A protein surface rich in carboxylates poses an awkward problem for a binder. Acidic side chains are well solvated, and covering them costs energy unless the partner replaces the water they lose. The site considered here lies on a DUF4362 domain-containing protein from Paenibacillus, where strands and loops mix aspartates and glutamates with scattered nonpolar groups. The binder is a 66-residue minibinder that presents two helices to this surface. All structures and binding effects described below are computed, and none has been measured.

Target sequence: MKKYILLLSLLLAVGCSNNKVNNEVQTPLDYTLEQAEKNGDIIVGPSGQRNTEKMDDFISSHNNNEKATLRIATYTDEGDAILYDLSTDEDTIYYSSDNTRDAFGGDVGIKKTTCKNIVKEEDTETTLYIIEGCKDRIGPYDSVRDIDIVLTLVK

Starting binder sequence: NKELKKILKELIKIYRKLKEIHIELFKEYRKNGNGDKKLKELIKKFRELEKIIFRLIIEVIREIRQ

Predicted starting complex, target first:
């Protein structure tokens, strides 16, 4: 058995604490990597990037006016989940960020906005998924180009 | 392009070193029962510095491609 499986199991065994129930939270408070994989989320974290093709599927659904949902589960170096949720209905993309699980985060909270489109920009080193026409800036962005970036993949 | 590639290599080295120190700081934070406020703030600062270095890495990659 690989040592990583043992370490992950130990982390899961540590520390159920008595937590206050958050109003309107539908995602478990301890959203593990294993749960994200089982749910088919895009996963970004120290161990790599998984299910990333689902962003292309989401973009295709939006462009075809098909309803779709997608979650990006980003894991911090400390193992905390930051969740980005996308859904599309007709010409609108609904975009939310949830960093309430991030013990080391700033501006902790759930933020929501609407956007118009996501475009893929690919080069030899990276793939950027740029989210356009958002009413509010709620997630990752590039301040130099003044663009919102919902997903960065490193090649 | 050779000089930009050298800068890129150095930025990646710095980024990796920051991640190593970050993880060691987190291990220390856990040993202290998650109560060391100074260490918590230091970890947050390392996270912010890592974001800056990552942005620089991406910018250098784009300049190489120009």
């Amino acid at each position: 058995m690989k040592k990583y499986i043992l370490l992950l199991s130990l982390l899961l065994a540590v520390g159920c604490s008595n937590n206050k129930v958050n109003n309107e939270v539908q995602t478990p408070l301890d959203y593990t990597l294993e749960q994200a994989e089982k749910n088919g989320d895009i996963i970004v974290g120290p161990s790599g990037q998984r299910n990333t093709e689902k962003m292309d599927d989401f973009i295709s659904s939006h462009n075809n006016n098909e309803k779709a949902t997608l979650r990006i589960a980003t894991y911090t170096d400390e193992g905390d989940a930051i969740l980005y949720d996308l859904s599309t209905d007709e010409d609108t993309i609904y975009y939310s960020s949830d960093n309430t699980r991030d013990a080391f985060g700033g501006d902790v909270g759930i933020k929501k906005t609407t956007c118009k489109n996501i475009v893929k920009e690919e080069d030899t080193e990276t793939t950027l998924y740029i989210i356009e026409g958002c009413k509010d800036r709620i997630g990752p962005y590039d301040s130099v180009r003044d663009i919102d970036i919902v997903l960065t993949l490193v090649k | 392009n050779k000089e930009l590639k050298k800068i890129l290599k150095e930025l990646i080295k710095i980024y990796r070193k920051l991640k190593e120190i970050h993880i060691e700081l987190f291990k220390e934070y856990r040993k202290n029962g998650n109560g060391d406020k100074k260490l918590k703030e230091l970890i947050k600062k390392f996270r912010e510095l890592e974001k800056i270095i990552f942005r620089l890495i991406i910018e250098v990659i784009r300049e190489i491609r120009q």

In the starting model, the binder's first helix lies against target Asp77 and Glu78, both helices meet target Phe104, and the second extends toward target Glu125. Each variant is compared with the parent sequence, meaning the best design up to that point. Substituted residues always belong to the binder.

## Arg47 to Met

Arg47, in the second helix, forms salt bridges with target Glu78 and Asp102, hydrogen bonds to the backbone of target Phe104 and packs against that residue. The Arg47 to Met variant is predicted to bind far worse and is dropped. No reliable binding geometry emerges. Methionine is long and flexible but has neither charge nor a side-chain hydrogen-bond donor, which suggests that the polar end of arginine is what secures these loops.

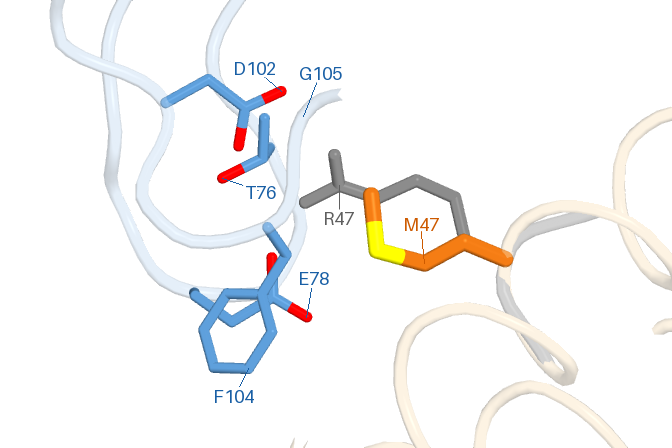
Arg47 to Met, overlaid on the parent's pose near target Glu78, Asp102 and Phe104, with the old side chain gray, the new one orange and target residues blue. Dashes in these pictures mark polar contacts in a single prediction; the text counts only contacts that most of the models share.

## Arg47 to Tyr, Arg62 to Val

Here tyrosine replaces the same bridging arginine, and valine replaces Arg62, which has no steady target contact. The predicted consequence is greatly weakened binding, and the pair is discarded. Again the binder cannot be placed with confidence. The valine may contribute, but the simpler inference is that a neutral phenol cannot satisfy two carboxylates.

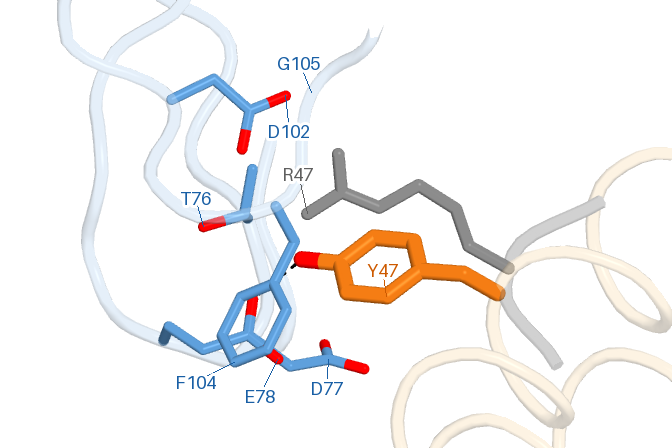
Arg47 to Tyr, shown with target Asp77, Glu78, Asp102 and Phe104.

## Lys44 to Gln, Glu50 to Ser

Consider these two substitutions in the second helix, where Lys44 rests on target Phe104 and Glu50 sits near the like charge of target Asp77. Relative to the parent sequence, predicted affinity is lowered, so neither is retained. Gln44 still touches Phe104, Ser50 makes no steady contact, and the pose shifts, bringing binder His22 against target Glu78. Removing an apparent repulsion is not enough here, and the contacts do not explain the loss.

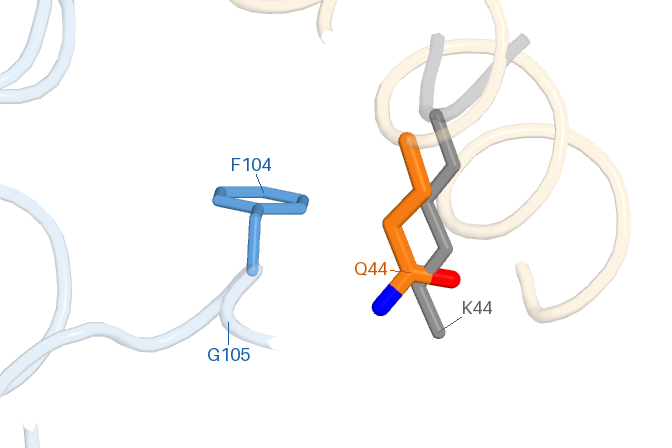
Lys44 to Gln beside target Phe104 and Gly105.

## Ile61 to Lys

Ile61, late in the second helix, lies against target Glu125. As long as lysine takes its place, the binder is expected to outbind the parent sequence, and the substitution is carried forward. Lys61 also packs against Glu125, in a shifted pose. Although it forms no steady salt bridge in this model, a positive side chain probably suits the acidic surroundings better than a hydrocarbon does.

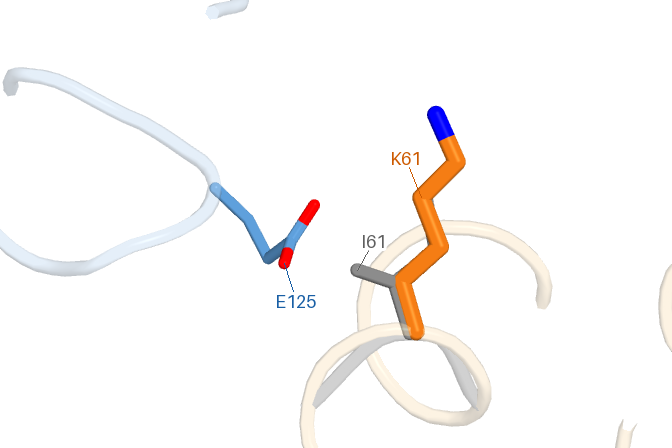
Ile61 to Lys beside target Glu125, with the earlier binder overlaid on the new pose.

## Arg65 to Lys

In the new parent sequence, Arg65 packs against target Glu125 and pairs with its charge. Swapping in lysine leaves an equally good binder by prediction, and arginine stays. Lys65 reproduces both contacts, so either cation appears adequate in this pose.

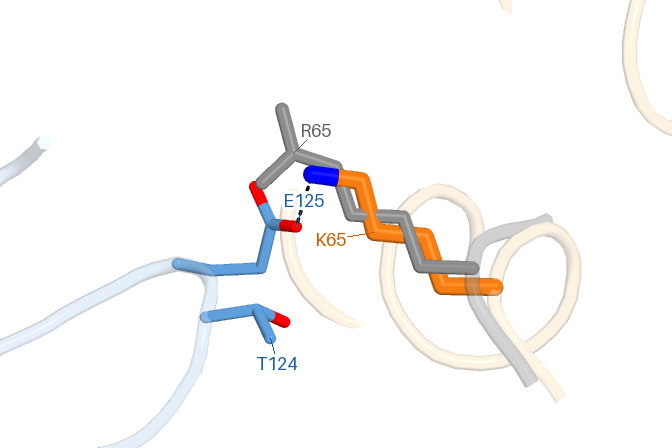
Arg65 to Lys near target Thr124 and Glu125.

## Lys40 to Glu, Arg62 to His

Lys40 packs against target Phe104, while Arg62 now forms a salt bridge with target Asp123 and a hydrogen bond with target Thr126. Under these substitutions the modelled interface becomes far weaker, and both are rejected. No dependable pose remains. One charge is reversed and another largely removed, which plausibly harms the approach to an acidic surface, though the two effects cannot be separated.

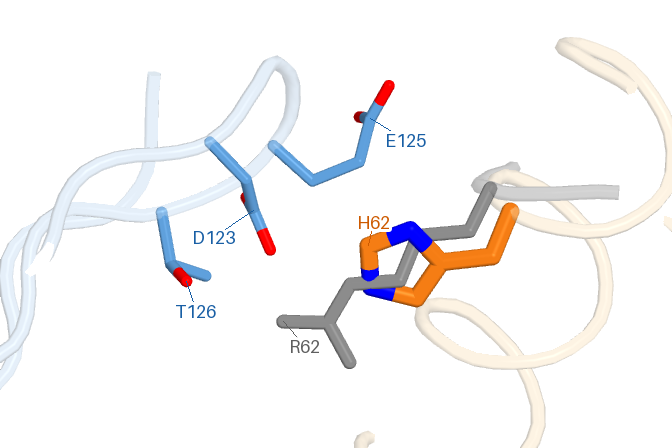
Arg62 to His, overlaid on the parent's pose near target Asp123, Glu125 and Thr126.

## Ile12 to Lys, Glu59 to Asn

Neither Ile12, in the first helix, nor Glu59, in the second, has a steady target contact. The variant with lysine and asparagine at these positions is predicted to bind better and becomes the parent sequence.

Asn59 hydrogen bonds to target Asp142, while Lys12 has no regular partner. The pose shifts, so that binder Phe54 meets target Thr152 and binder Arg55 meets target Asp142 and Ile149, while Arg62 releases target Asp123 and Thr126. An amide can donate a hydrogen bond to a carboxylate that glutamate would repel, but the more positive net charge from both substitutions may also matter.

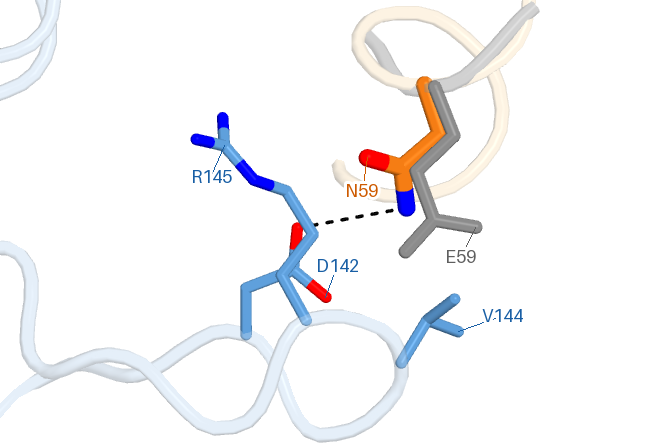
Glu59 to Asn near target Asp142, Val144 and Arg145, with the earlier binder overlaid on the new pose.

## Arg55 to Ile

Arg55 packs against target Asp142 and Ile149 and hydrogen bonds to target Thr152. The computed consequence of placing isoleucine here is strengthened binding, and the substitution is kept.

Ile55 retains only the packing against Asp142. Elsewhere, binder Asn59 settles against target Val144 and Arg145, and Lys12 gains a salt bridge with target Glu125. Binder Phe54 leaves target Val154, and Lys61 stops packing against Glu125. A compact nonpolar side chain may let the helix seat better on this partly hydrophobic patch.

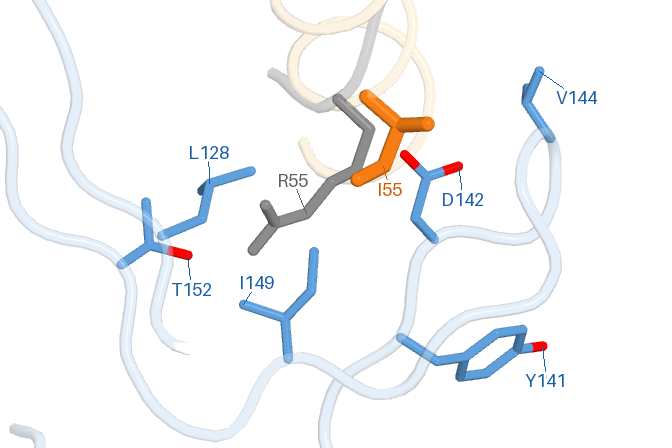
Arg55 to Ile among target Leu128, Tyr141, Asp142, Val144, Ile149 and Thr152.

## Lys12 to Asn, Ile55 to Phe

Consider changing both Lys12, paired with target Glu125, and Ile55, resting on target Asp142. Predicted affinity is lowered, and the parent sequence stands. Asn12 makes no steady contact, whereas Phe55 reaches both Asp142 and target Ile149, as arginine did. Binder Phe54 returns to target Val154, and Lys61 loses a salt bridge with target Asp123 and a hydrogen bond with target Thr126. The larger ring may unseat the helix, although the lost charge at position 12 could share responsibility.

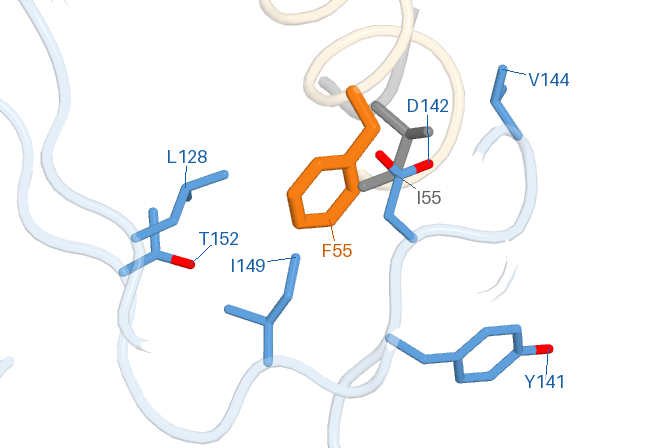
Ile55 to Phe near target Leu128, Asp142, Val144 and Ile149.

## Lys19 to Ile, Asn59 to Lys

Lys19 forms a salt bridge with target Asp77, and Asn59 engages target Asp142, Val144 and Arg145. As long as both substitutions are included, the binder is expected to fall far short of the parent sequence, so they are set aside.

Ile19 only grazes Asp77, and Lys59 finds no steady partner. In the shifted pose, binder Arg62 regains target Asp123, but Lys12 loses target Glu125 and Lys40 loses a hydrogen bond to the backbone of target Ala103. Removing polar contacts from both helices probably explains the decline, and Lys59 may also be repelled by Arg145.

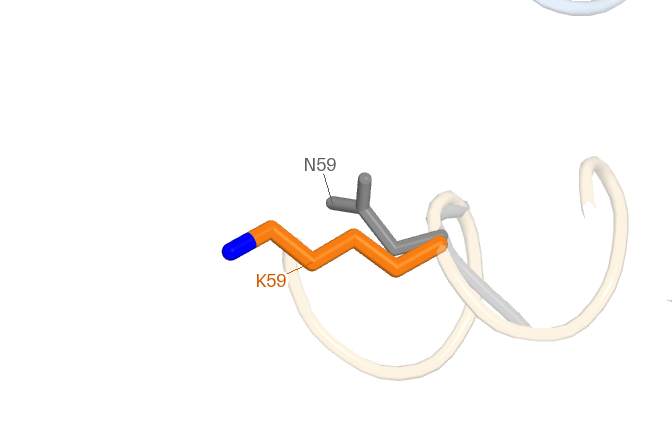
Asn59 to Lys, with the earlier binder overlaid on the new pose and no target residue close enough to be drawn.

## Tyr29 to Phe, Ile58 to Asp

Tyr29 packs against target Phe104, and Ile58 against target Leu128. Swapping in phenylalanine and aspartate, respectively, leaves a weaker binder in the prediction, and neither is adopted. Phe29 preserves its contact, but Asp58 gives up Leu128 and lies near the like charges of target Asp123 and Asp142. Binder Ile55 gains target Val144 as Asn59 leaves target Arg145. Trading hydrophobic packing for repulsion is the likelier cause, though it is not tested alone.

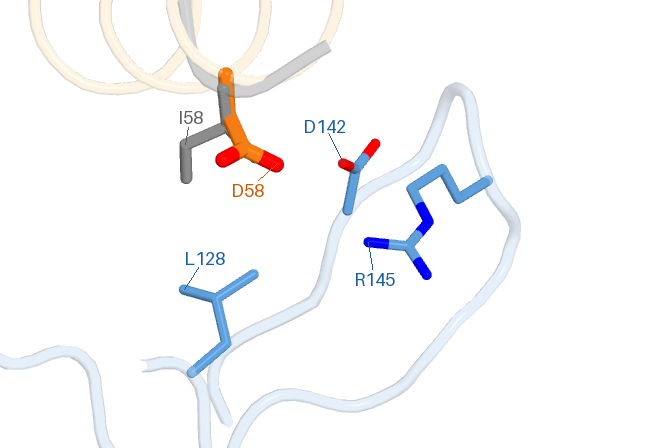
Ile58 to Asp near target Leu128, Asp142 and Arg145.

## Phe26 to Lys

Phe26, in the first helix, packs against target Glu78 and Phe104. Under substitution by lysine, the modelled interface becomes weaker, and the parent sequence is unchanged.

Lys26 keeps both contacts and adds salt bridges with target Asp77 and Glu78. However, binder Lys19 and His22 lose contacts with Asp77, and Lys12 loses its bridge to target Glu125, against which Lys61 now packs. The new cation seems to compete for acids that already have partners, so its salt bridges may not repay the cost of desolvating it.

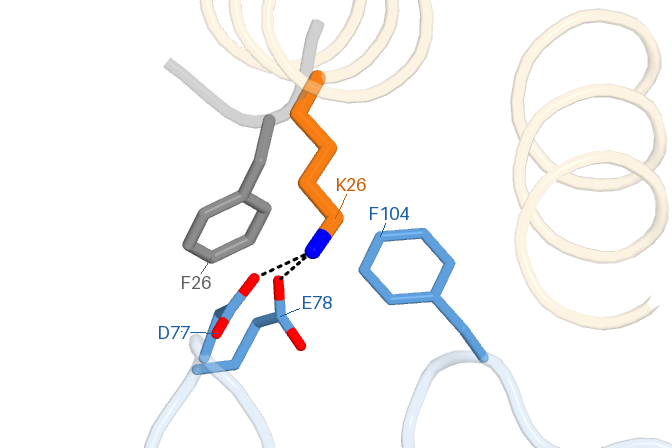
Phe26 to Lys beside target Asp77, Glu78 and Phe104.

## Phe26 to Leu, Arg62 to Tyr

Phe26 again starts against target Glu78 and Phe104. Arg62 now pairs with target Glu121 but also presses against the like-charged target Arg145. The variant with leucine and tyrosine is predicted to bind better, and both are carried forward.

Leu26 touches only Glu78, and Tyr62 packs against Arg145. As the pose shifts, binder Arg30 hydrogen bonds to the backbone of Glu78, Arg47 loses a contact with target Thr76, and Arg65 takes over the bridge to Glu121, itself coming near Arg145. An aromatic ring is a plausible neighbour for a guanidinium group, and the smaller leucine may let the first helix settle. Neither can be credited separately.

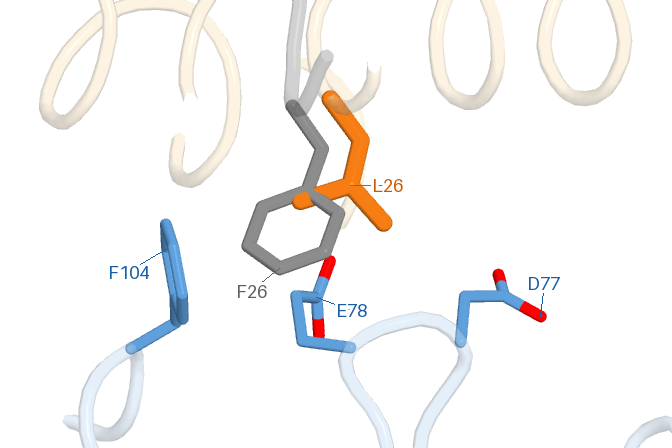
Phe26 to Leu beside target Asp77, Glu78 and Phe104.

## Leu56 to Ala, Lys61 to Arg

Leu56 has no steady target contact, while Lys61 now bridges target Asp123 and Glu125 and hydrogen bonds to target Thr126. The predicted consequence of the two substitutions is preserved binding, and the parent sequence is retained. Ala56 stays clear of the target, and Arg61 keeps the polar contacts of lysine, although the pose shifts and binder Asn59 leaves target Arg145. This acidic cluster appears to accept either cation.

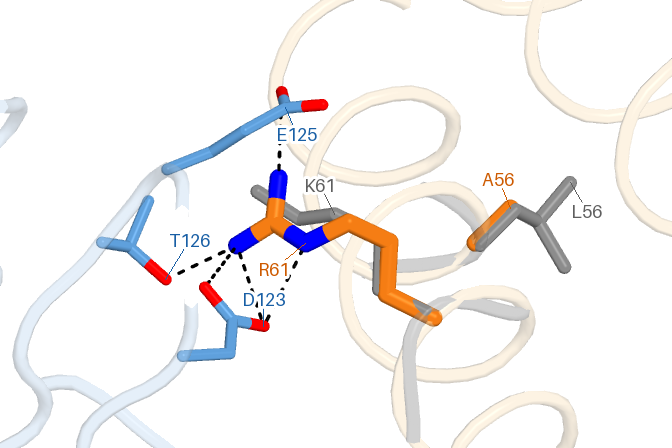
Lys61 to Arg near target Asp123, Glu125 and Thr126, from the variant that includes Leu56 to Ala, with the earlier binder overlaid on the new pose.

## Lys44 to Leu, Arg47 to Ala

Consider replacing Lys44, which rests on target Phe104, together with Arg47, which still ties target Glu78, Asp102 and Phe104 together. Predicted affinity is sharply lowered, and the pair is dropped. The binder again has no well-defined placement. Leucine may play a part, but the result agrees with the other replacements of Arg47 and suggests that the gains elsewhere cannot compensate for losing it.

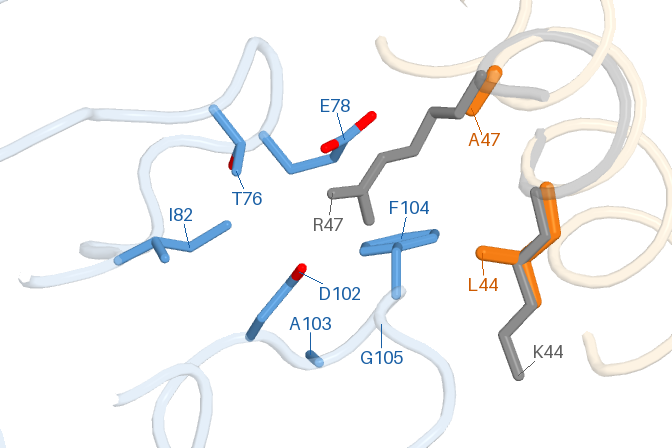
Lys44 to Leu and Arg47 to Ala, overlaid on the parent's pose near target Glu78, Asp102, Ala103 and Phe104.

## Lys12 to Asn, Lys61 to Arg

Both lysines form salt bridges with target Glu125, and Lys61 also engages target Asp123 and Thr126. As long as these substitutions are included together, the binder is expected to track the parent sequence closely, and they are not adopted. Asn12 has no steady contact. Arg61 keeps the Asp123 bridge and the Thr126 hydrogen bond, but only packs against Glu125. The Lys12 bridge thus seems dispensable here, which points tentatively to Phe55 as the cause of the earlier loss with Asn12.

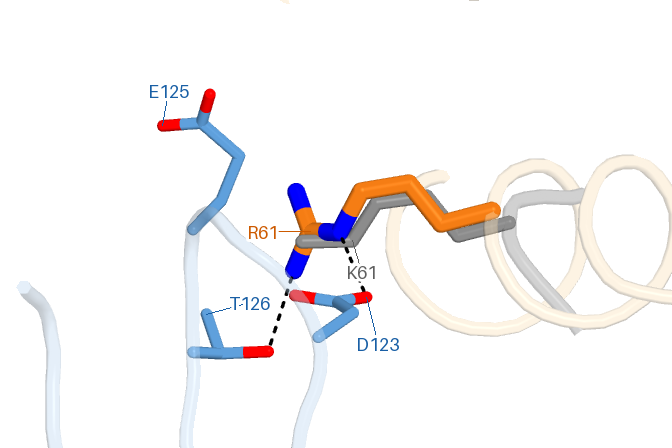
Lys61 to Arg beside target Asp123, Glu125 and Thr126.

## The resulting design

The best design combines Ile12 to Lys, Phe26 to Leu, Arg55 to Ile, Glu59 to Asn, Ile61 to Lys and Arg62 to Tyr. It is predicted to bind far better than the starting sequence, with a confidently modelled interface.

Final binder sequence: NKELKKILKELKKIYRKLKEIHIELLKEYRKNGNGDKKLKELIKKFRELEKIIFILIINVKYEIRQ

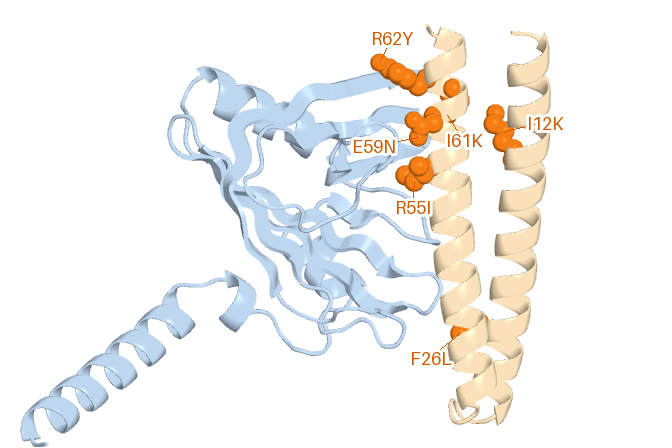
The final complex, with the target pale blue, the binder pale orange and side chains that differ from the start shown as orange spheres.

## What the predictions favor

The predictions most clearly favor arginine at binder position 47, joining target Glu78, Asp102 and the Phe104 backbone. Around it, binder Tyr29, Lys40, Ile43 and Lys44 enclose Phe104, while Lys19 and His22 engage target Asp77 and Glu78. Position 26 is better nonpolar than positively charged.

Further along the second helix, the favored design places isoleucine at 55 and 58, against target Asp142 and Leu128, a neutral hydrogen-bond donor at 59 for Asp142, and tyrosine at 62 against target Arg145. Lysine or arginine suits positions 61 and 65, which face the target's acidic stretch from Glu121 to Glu125.

The predictions disfavor replacing Arg47 and, less certainly because the substitutions came in pairs, acids at 40 or 58, a bulky ring at 55, and giving up Lys19 together with Asn59. Positive charge appears useful where a target carboxylate lacks a partner, but not where it displaces existing contacts.